User: The target is a nucleotidyltransferase domain-containing protein from Larkinella, possibly just one domain of it.

Target sequence: METYPITADRLGHIPDHIQSLLGTLKARLESWYENRLDRIILYGSYARGDYHEDSDIDLLIILKDRKIAKLKEINALVSLKYDLMIANNILLSIKAITESDYVNKTNAIYYFIKREGIVL

Starting minibinder: DDEDELEFEVEKFFKYGLKGSNKEAIEILEAIAKKHGKSDEEIAKVIEAFKKSKKARKIVKKKKKKKQ

Co-folded model of the target and the binder:
Amino acid sequence: METYPITADRLGHIPDHIQSLLGTLKARLESWYENRLDRIILYGSYARGDYHEDSDIDLLIILKDRKIAKLKEINALVSLKYDLMIANNILLSIKAITESDYVNKTNAIYYFIKREGIVL
Amino acid sequence: DDEDELEFEVEKFFKYGLKGSNKEAIEILEAIAKKHGKSDEEIAKVIEAFKKSKKARKIVKKKKKKKQ
Repeated sequence: METYPITADRLGHIPDHIQSLLGTLKARLESWYENRLDRIILYGSYARGDYHEDSDIDLLIILKDRKIAKLKEINALVSLKYDLMIANNILLSIKAITESDYVNKTNAIYYFIKREGIVL
Repeated sequence: DDEDELEFEVEKFFKYGLKGSNKEAIEILEAIAKKHGKSDEEIAKVIEAFKKSKKARKIVKKKKKKKQ
């Protein structure tokens, strides 16, 4: 049984306009990456609930590719998020990682993502 | 690995913004990308993305100041 995205139950602490922004971004990522996209994980202060006015929204996308070129994905993600950041007056920090690397990563940031992250 | 190191070095400029001039930041990004074997075309694209990211950060901060 594959895991399903965790939805509204864990997002209840997040303001409605941020939830709407995340939905729009999810749709864009799904359209751009199509079947390459495994899942999108919200982490950091928005996932924990301790965000403040100046907090970035932190997202990790997991791609099914065996290998990715990080600069290529950084460039694509900037293009996908730019107008959303302006329209919603908030910064988005989006990282891409392969499914294999995500499983194998053990450093501090990935430790917290695995514990606190919310699958969108 | 090499792509993770590249990502770390590049994202430092995207998230935190270097205090120096755009020229200085661009030179550092070029050096980082060349160190990791990236082509001139790839370098140009990341510089464009950096400029766009910095512009967005400035606009967002300006809008928040007006709101206060």

Where is the site?

Reply: It spans the target's helical stretch from Lys70 to Ile86, strand residues including Asp58 and Leu91 to Lys95, and nearby loops. The binder's first and third helices face it. All structures and outcomes here are computed, not measured.

User: Suppose the binder takes the swaps L6R/E11Y. Leu6 rests on target Leu71, and Glu11 forms a salt bridge with target Lys95. What happens?

Reply: Predicted binding weakens greatly, with no reliable pose. Losing either the hydrophobic contact or the charge pair could explain it.

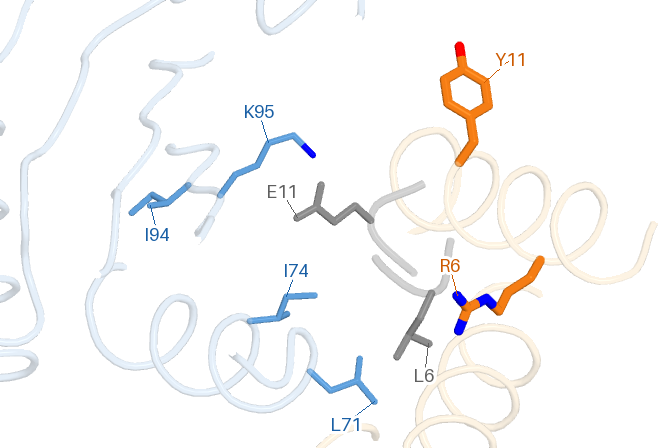
L6R/E11Y, laid onto the earlier pose near target Leu71 and Lys95, with old side chains gray, new ones orange and target residues blue. Dashes in these pictures mark polar contacts in a single prediction; the text counts only contacts that most of the models share.

User: What's the verdict on K15R/K63R? Lys15 grazes target Asp56, Asp58 and Ser93; Lys63 touches target Asn89 and hydrogen-bonds to Ile86's backbone.

Reply: Favourable: predicted binding improves, making this the best design so far. Arg63 keeps the same contacts, while Arg15 lies against Asp56 and pairs with Asp58. Arginine's broad charged tip probably suits those carboxylates.

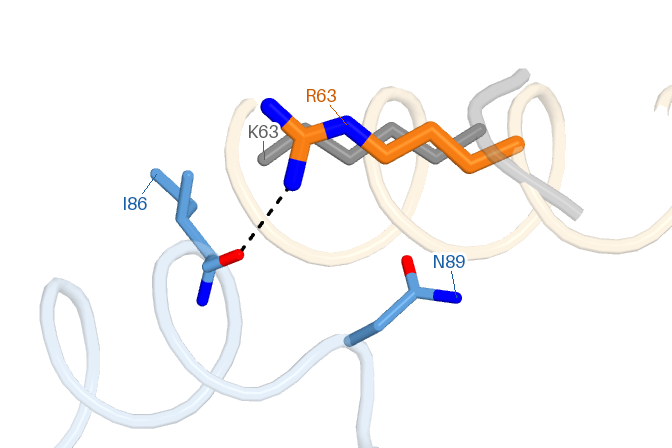
K63R beside target Ile86 and Asn89.

User: Is K38W/A56I a gain, loss or neutral? Binder Lys38 touches target Leu71; binder Ala56 touches target Tyr82, Met85 and Ile86.

Reply: A large predicted loss, without a dependable pose. Either bulkier side chain may crowd the interface.

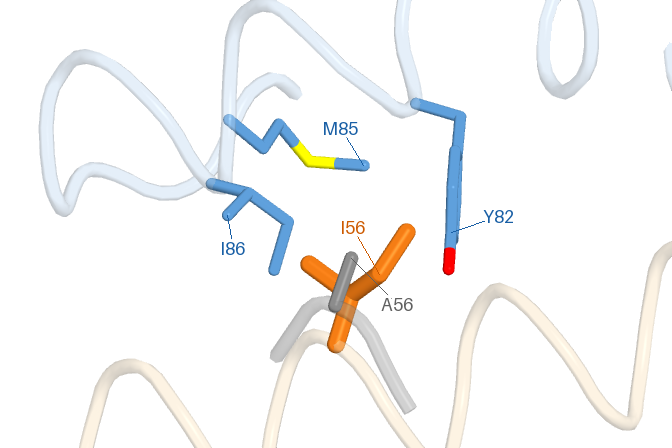
A56I with target Tyr82, Met85 and Ile86.

User: What happens with E3F/K67S? Glu3 hydrogen-bonds to target Lys70's backbone; Lys67 has no lasting partner.

Reply: Binding likely goes down. Phe3 lies on Lys70 and Leu71, and Ser67 stays free. The hydrogen bond goes, and binder Leu6 and Val10 leave Leu71, suggesting the ring disturbs their packing.

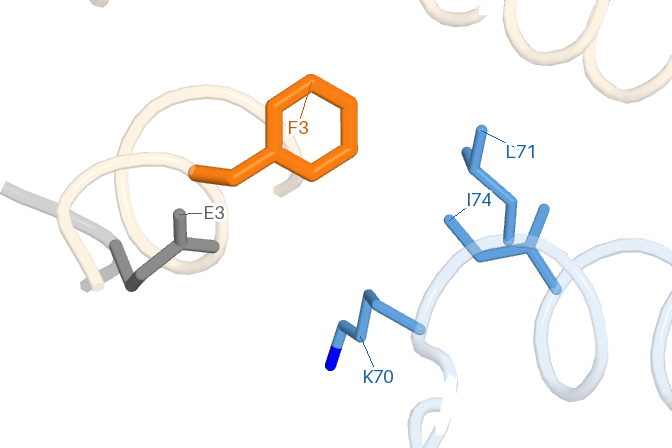
E3F near target Lys70, Leu71 and Ile74, with the old binder laid onto the new pose.

User: Is L6V/E7F favourable or unfavourable? Leu6 contacts target Leu71, and Glu7 packs and pairs with target Lys70.

Reply: Strongly unfavourable in the prediction, and no clear pose emerges. Valine may be too short, or phenylalanine too large.

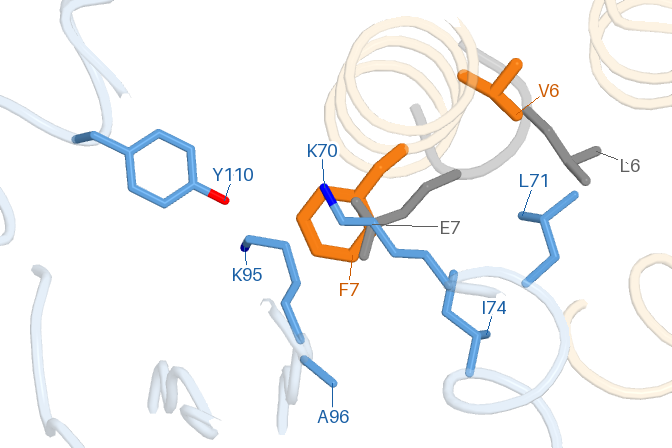
L6V/E7F near target Lys70, Leu71, Ile74 and Lys95.

User: Does K52R/R57A improve on the best design so far? Lys52 touches target Tyr82. Arg57 pairs with target Asp56, sits near Lys81, touches Leu91 and hydrogen-bonds to Leu92's backbone.

Reply: No, it's a big predicted step backward, with the placement uncertain. Alanine cannot supply arginine's reach or polar bonds, though Arg52 may share the blame.

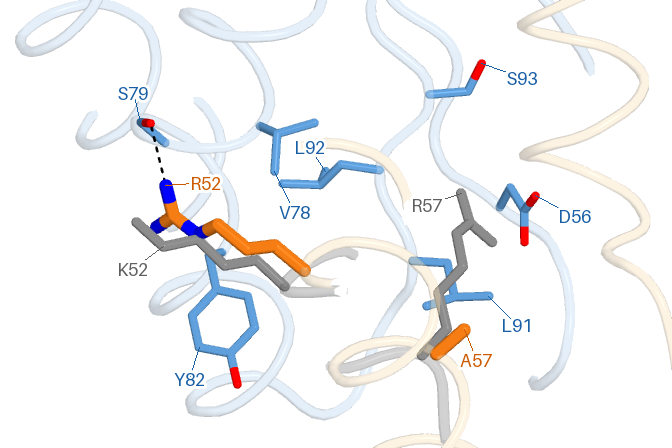
K52R/R57A near target Asp56, Tyr82, Leu91 and Leu92.

User: Suppose we introduce E7A/K45L. Glu7 has that salt bridge to target Lys70, and Lys45 only brushes target Asn75.

Reply: Binding would likely improve, and both swaps carry forward. Ala7 still touches Lys70, so the bridge seems dispensable. Leu45 packs against Asn75 and makes a backbone hydrogen bond with it. Removing a positive charge near this lysine-rich target helix may also help.

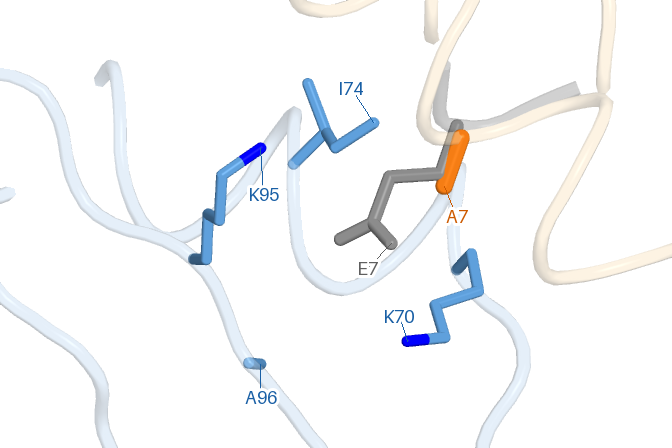
E7A with target Lys70, Ile74 and Lys95.

User: And the verdict on A49T/R57M? Ala49 sits against target Asn75 and Val78; Arg57 pairs with target Asp56 and touches Leu91.

Reply: Unfavourable, with much weaker predicted binding. Thr49 adds contact with Ile74 and a hydrogen bond to Asn75, while Met57 keeps only Leu91. Binder Lys52 leaves target Tyr82. Threonine may wedge the helices apart, or the lost charge may matter.

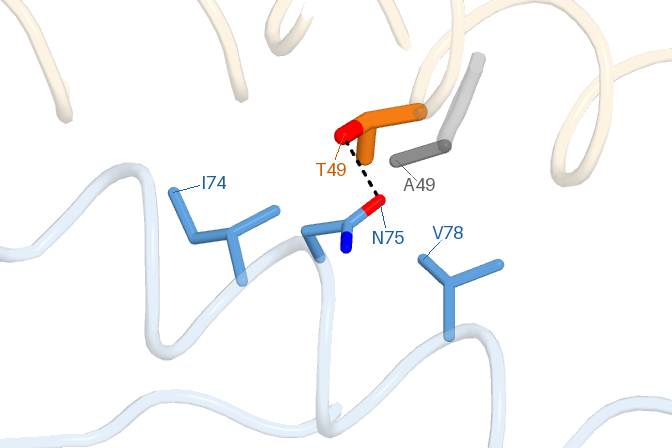
A49T against target Ile74, Asn75 and Val78.

User: Label L6I/E48N as gain, loss or neutral. Leu6 lies on target Leu71, and Glu48 skims target Asn75.

Reply: A predicted loss. Ile6 retains Leu71 and Asn48 hydrogen-bonds to Asn75, but binder Leu45 loses its bond there, and Arg15 its bridge to target Asp56. The contacts leave the cause unclear.

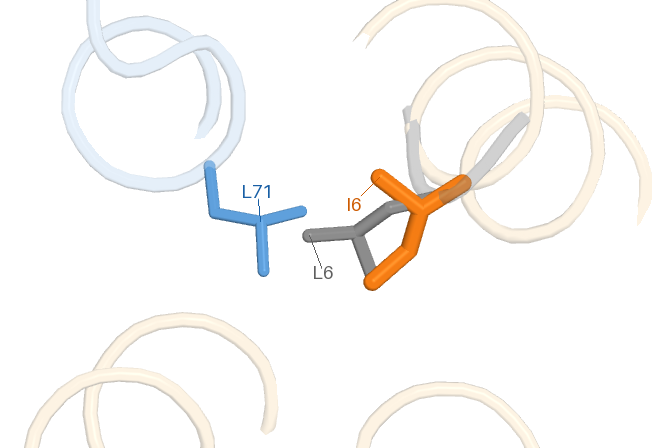
L6I beside target Leu71.

User: What happens to binding with L6M/S53Y? Leu6 touches target Leu71, and Ser53 touches target Val78.

Reply: It likely goes up, and this variant becomes the best design so far. Met6 keeps Leu71, while Tyr53 spreads across Val78, Lys81 and Met85, plausibly covering nonpolar surface that serine cannot reach. The gain comes despite binder Arg57 losing its bridge to target Asp56.

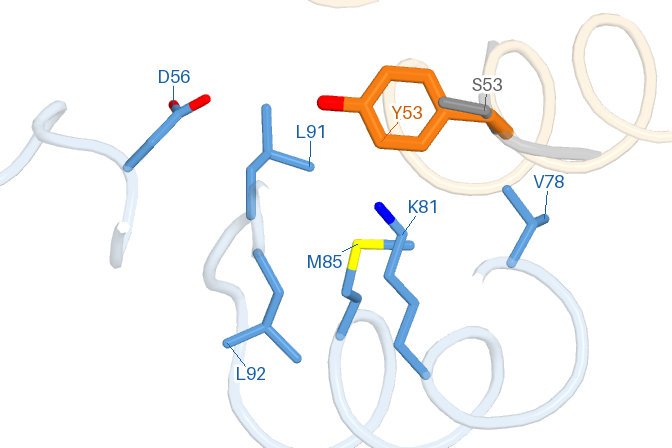
S53Y with target Val78, Lys81 and Met85.

User: Is F8D/L45D favourable? Phe8 has no consistent partner; Leu45 packs against target Lys72 and Asn75, with a backbone hydrogen bond to the latter.

Reply: Unfavourable, by prediction. Asp8 just grazes target Lys95, and Asp45 hardly reaches Asn75. Nearby lysines apparently don't make a short acid a substitute for leucine's packing.

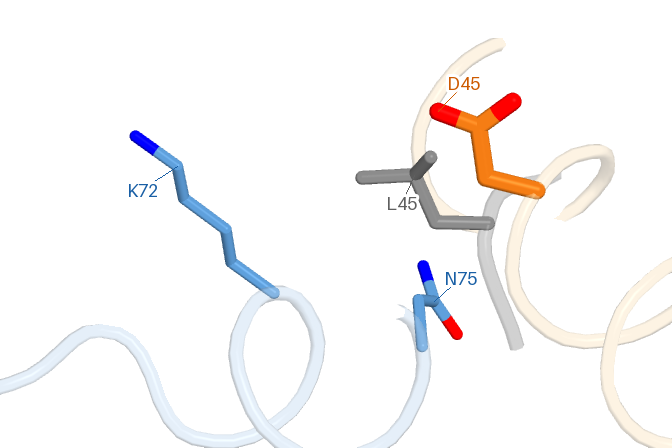
L45D near target Lys72 and Asn75.

User: Is E42K/A56L an improvement? Glu42 brushes target Ala69 and Leu71; Ala56 nestles against target Tyr82 and Ile86.

Reply: No, predicted binding falls sharply, with no trustworthy pose. Leucine may not fit, and the added lysine may repel the target's own.

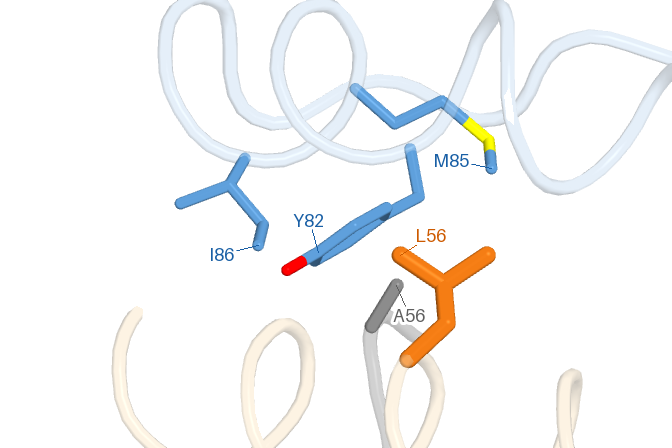
A56L with target Tyr82, Met85 and Ile86.

User: Suppose the swaps are Y53K/K64M. Tyr53 covers target Val78, Lys81 and Met85; Lys64 pairs with target Asp54 and hydrogen-bonds to Glu53's backbone.

Reply: Binding would probably weaken a lot. Binder Lys53 keeps Met85 and bonds to target Leu92's backbone, but faces the like charge of Lys81. Met64 loses both polar links. Either change looks costly.

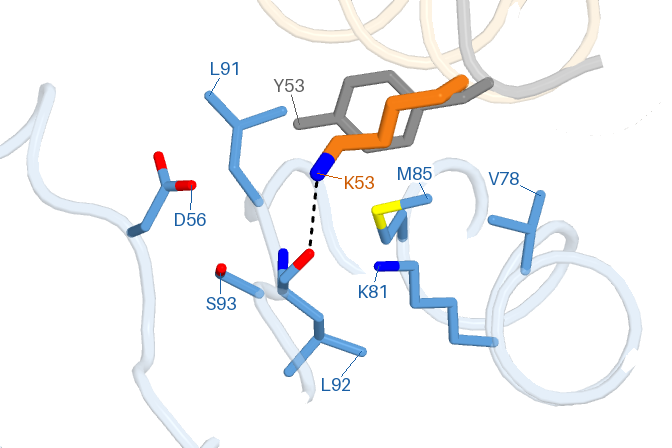
Y53K near target Lys81, Met85 and Leu92.

User: What's the verdict on E3F/V10L? Glu3 touches target Lys70 and bonds to its backbone; Val10 rests on target Ile74.

Reply: Unfavourable: modelled binding is far weaker. Phe3 touches Lys70 without the hydrogen bond, and Leu10, though larger, only skims Leu71 and Ile74. Both Phe3 variants lose that bond, hinting that it matters.

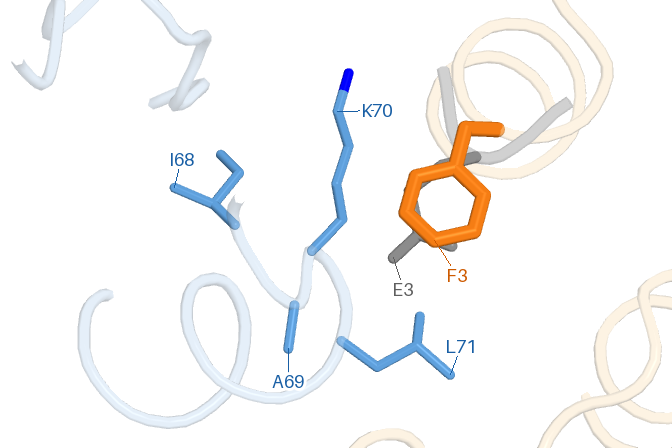
E3F beside target Ala69, Lys70 and Leu71.

User: Gain, loss or neutral for R15H/V60I? Arg15 pairs with target Asp56 and Asp58 and hydrogen-bonds to Ser93; Val60 contacts target Asn89, Ile90 and Leu91.

Reply: A predicted loss. Ile60 adds Met85, but His15 holds no lasting contact. Shorter and mostly neutral, histidine probably cannot engage the aspartates.

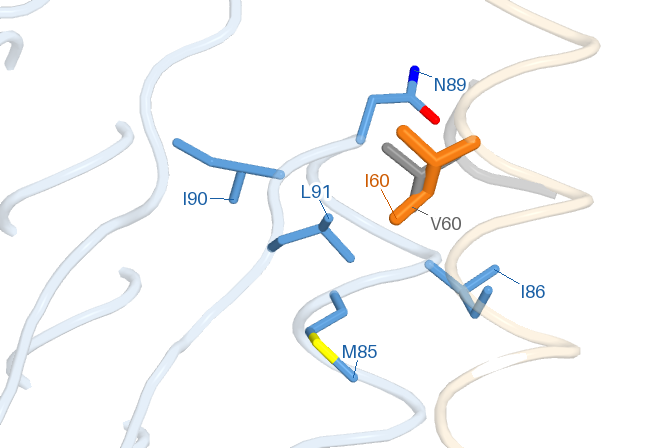
V60I with target Met85, Asn89, Ile90 and Leu91.

User: What happens with E42H/A49L? Glu42 lightly touches target Ala69 and Leu71; Ala49 meets target Asn75 and Val78.

Reply: Binding likely drops steeply, and the pose is unresolved. Crowding at binder position 49 would fit the threonine result too, though His42 could contribute.

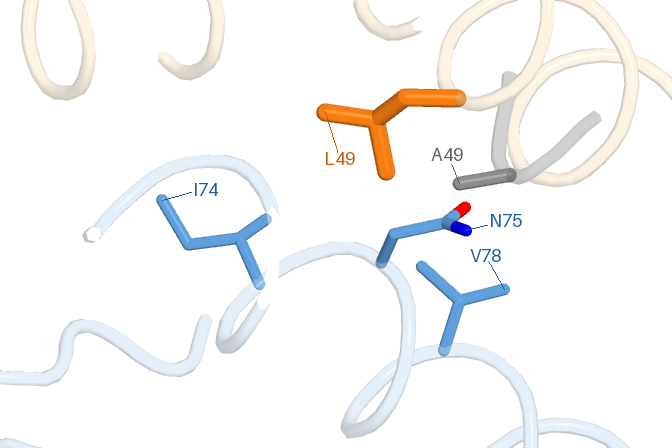
A49L against target Ile74, Asn75 and Val78.

User: Is A49M/A56V favourable or unfavourable? Ala49 faces target Asn75 and Val78, and Ala56 faces target Tyr82 and Ile86.

Reply: Heavily unfavourable as modelled, without a credible pose. Every enlargement of either alanine accompanies a large predicted loss, suggesting tight spaces, although none is tested alone.

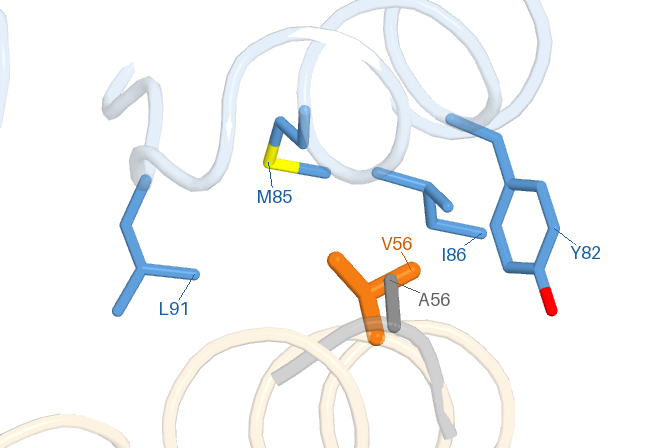
A56V with target Tyr82, Met85 and Ile86.

User: Which design is best overall?

Reply: The one carrying L6M/E7A/K15R/K45L/S53Y/K63R. It is predicted to bind far better than the start, with a confidently modelled interface.

Final sequence: DDEDEMAFEVEKFFRYGLKGSNKEAIEILEAIAKKHGKSDEEIALVIEAFKKYKKARKIVKKRKKKKQ

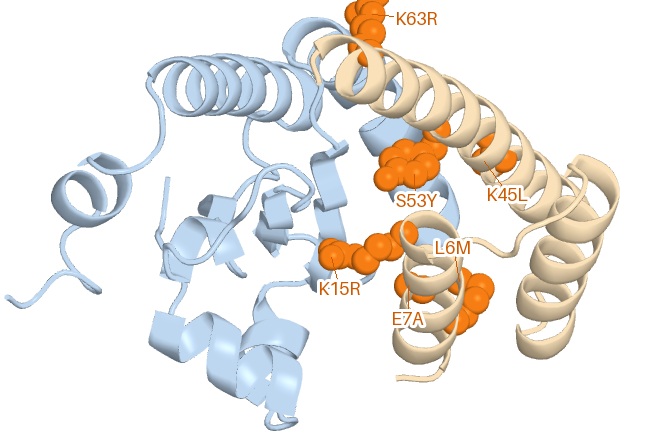
The final complex, with the target pale blue, the binder pale orange and side chains changed from the start as orange spheres.

User: What does this target want from a binder?

Reply: The swaps come in pairs, so individual preferences are inferences. On the binder's first helix, the predictions favour Glu3 bonding to target Lys70's backbone, a small residue at 7, and nonpolar Met6 and Val10 against target Leu71 and Ile74. Glu11 pairs with target Lys95, and long, positive Arg15 with target Asp56 and Asp58.

On the third helix, they favour nonpolar Leu45 by target Lys72 and Asn75, alanines at 49 and 56 where the helices meet closely, and aromatic Tyr53 over target Val78, Lys81 and Met85. Arg57 and Val60 rest on target Leu91, while basic Arg63 and Lys64 bond to the target's backbone, Lys64 also pairing with Asp54.

They argue against enlarging the binder's Ala49 or Ala56, phenylalanine at 3 or 7, arginine or beta-branched residues at 6, aspartate at 45, lysine at 53, and removing the positive side chains at 15, 57 or 64.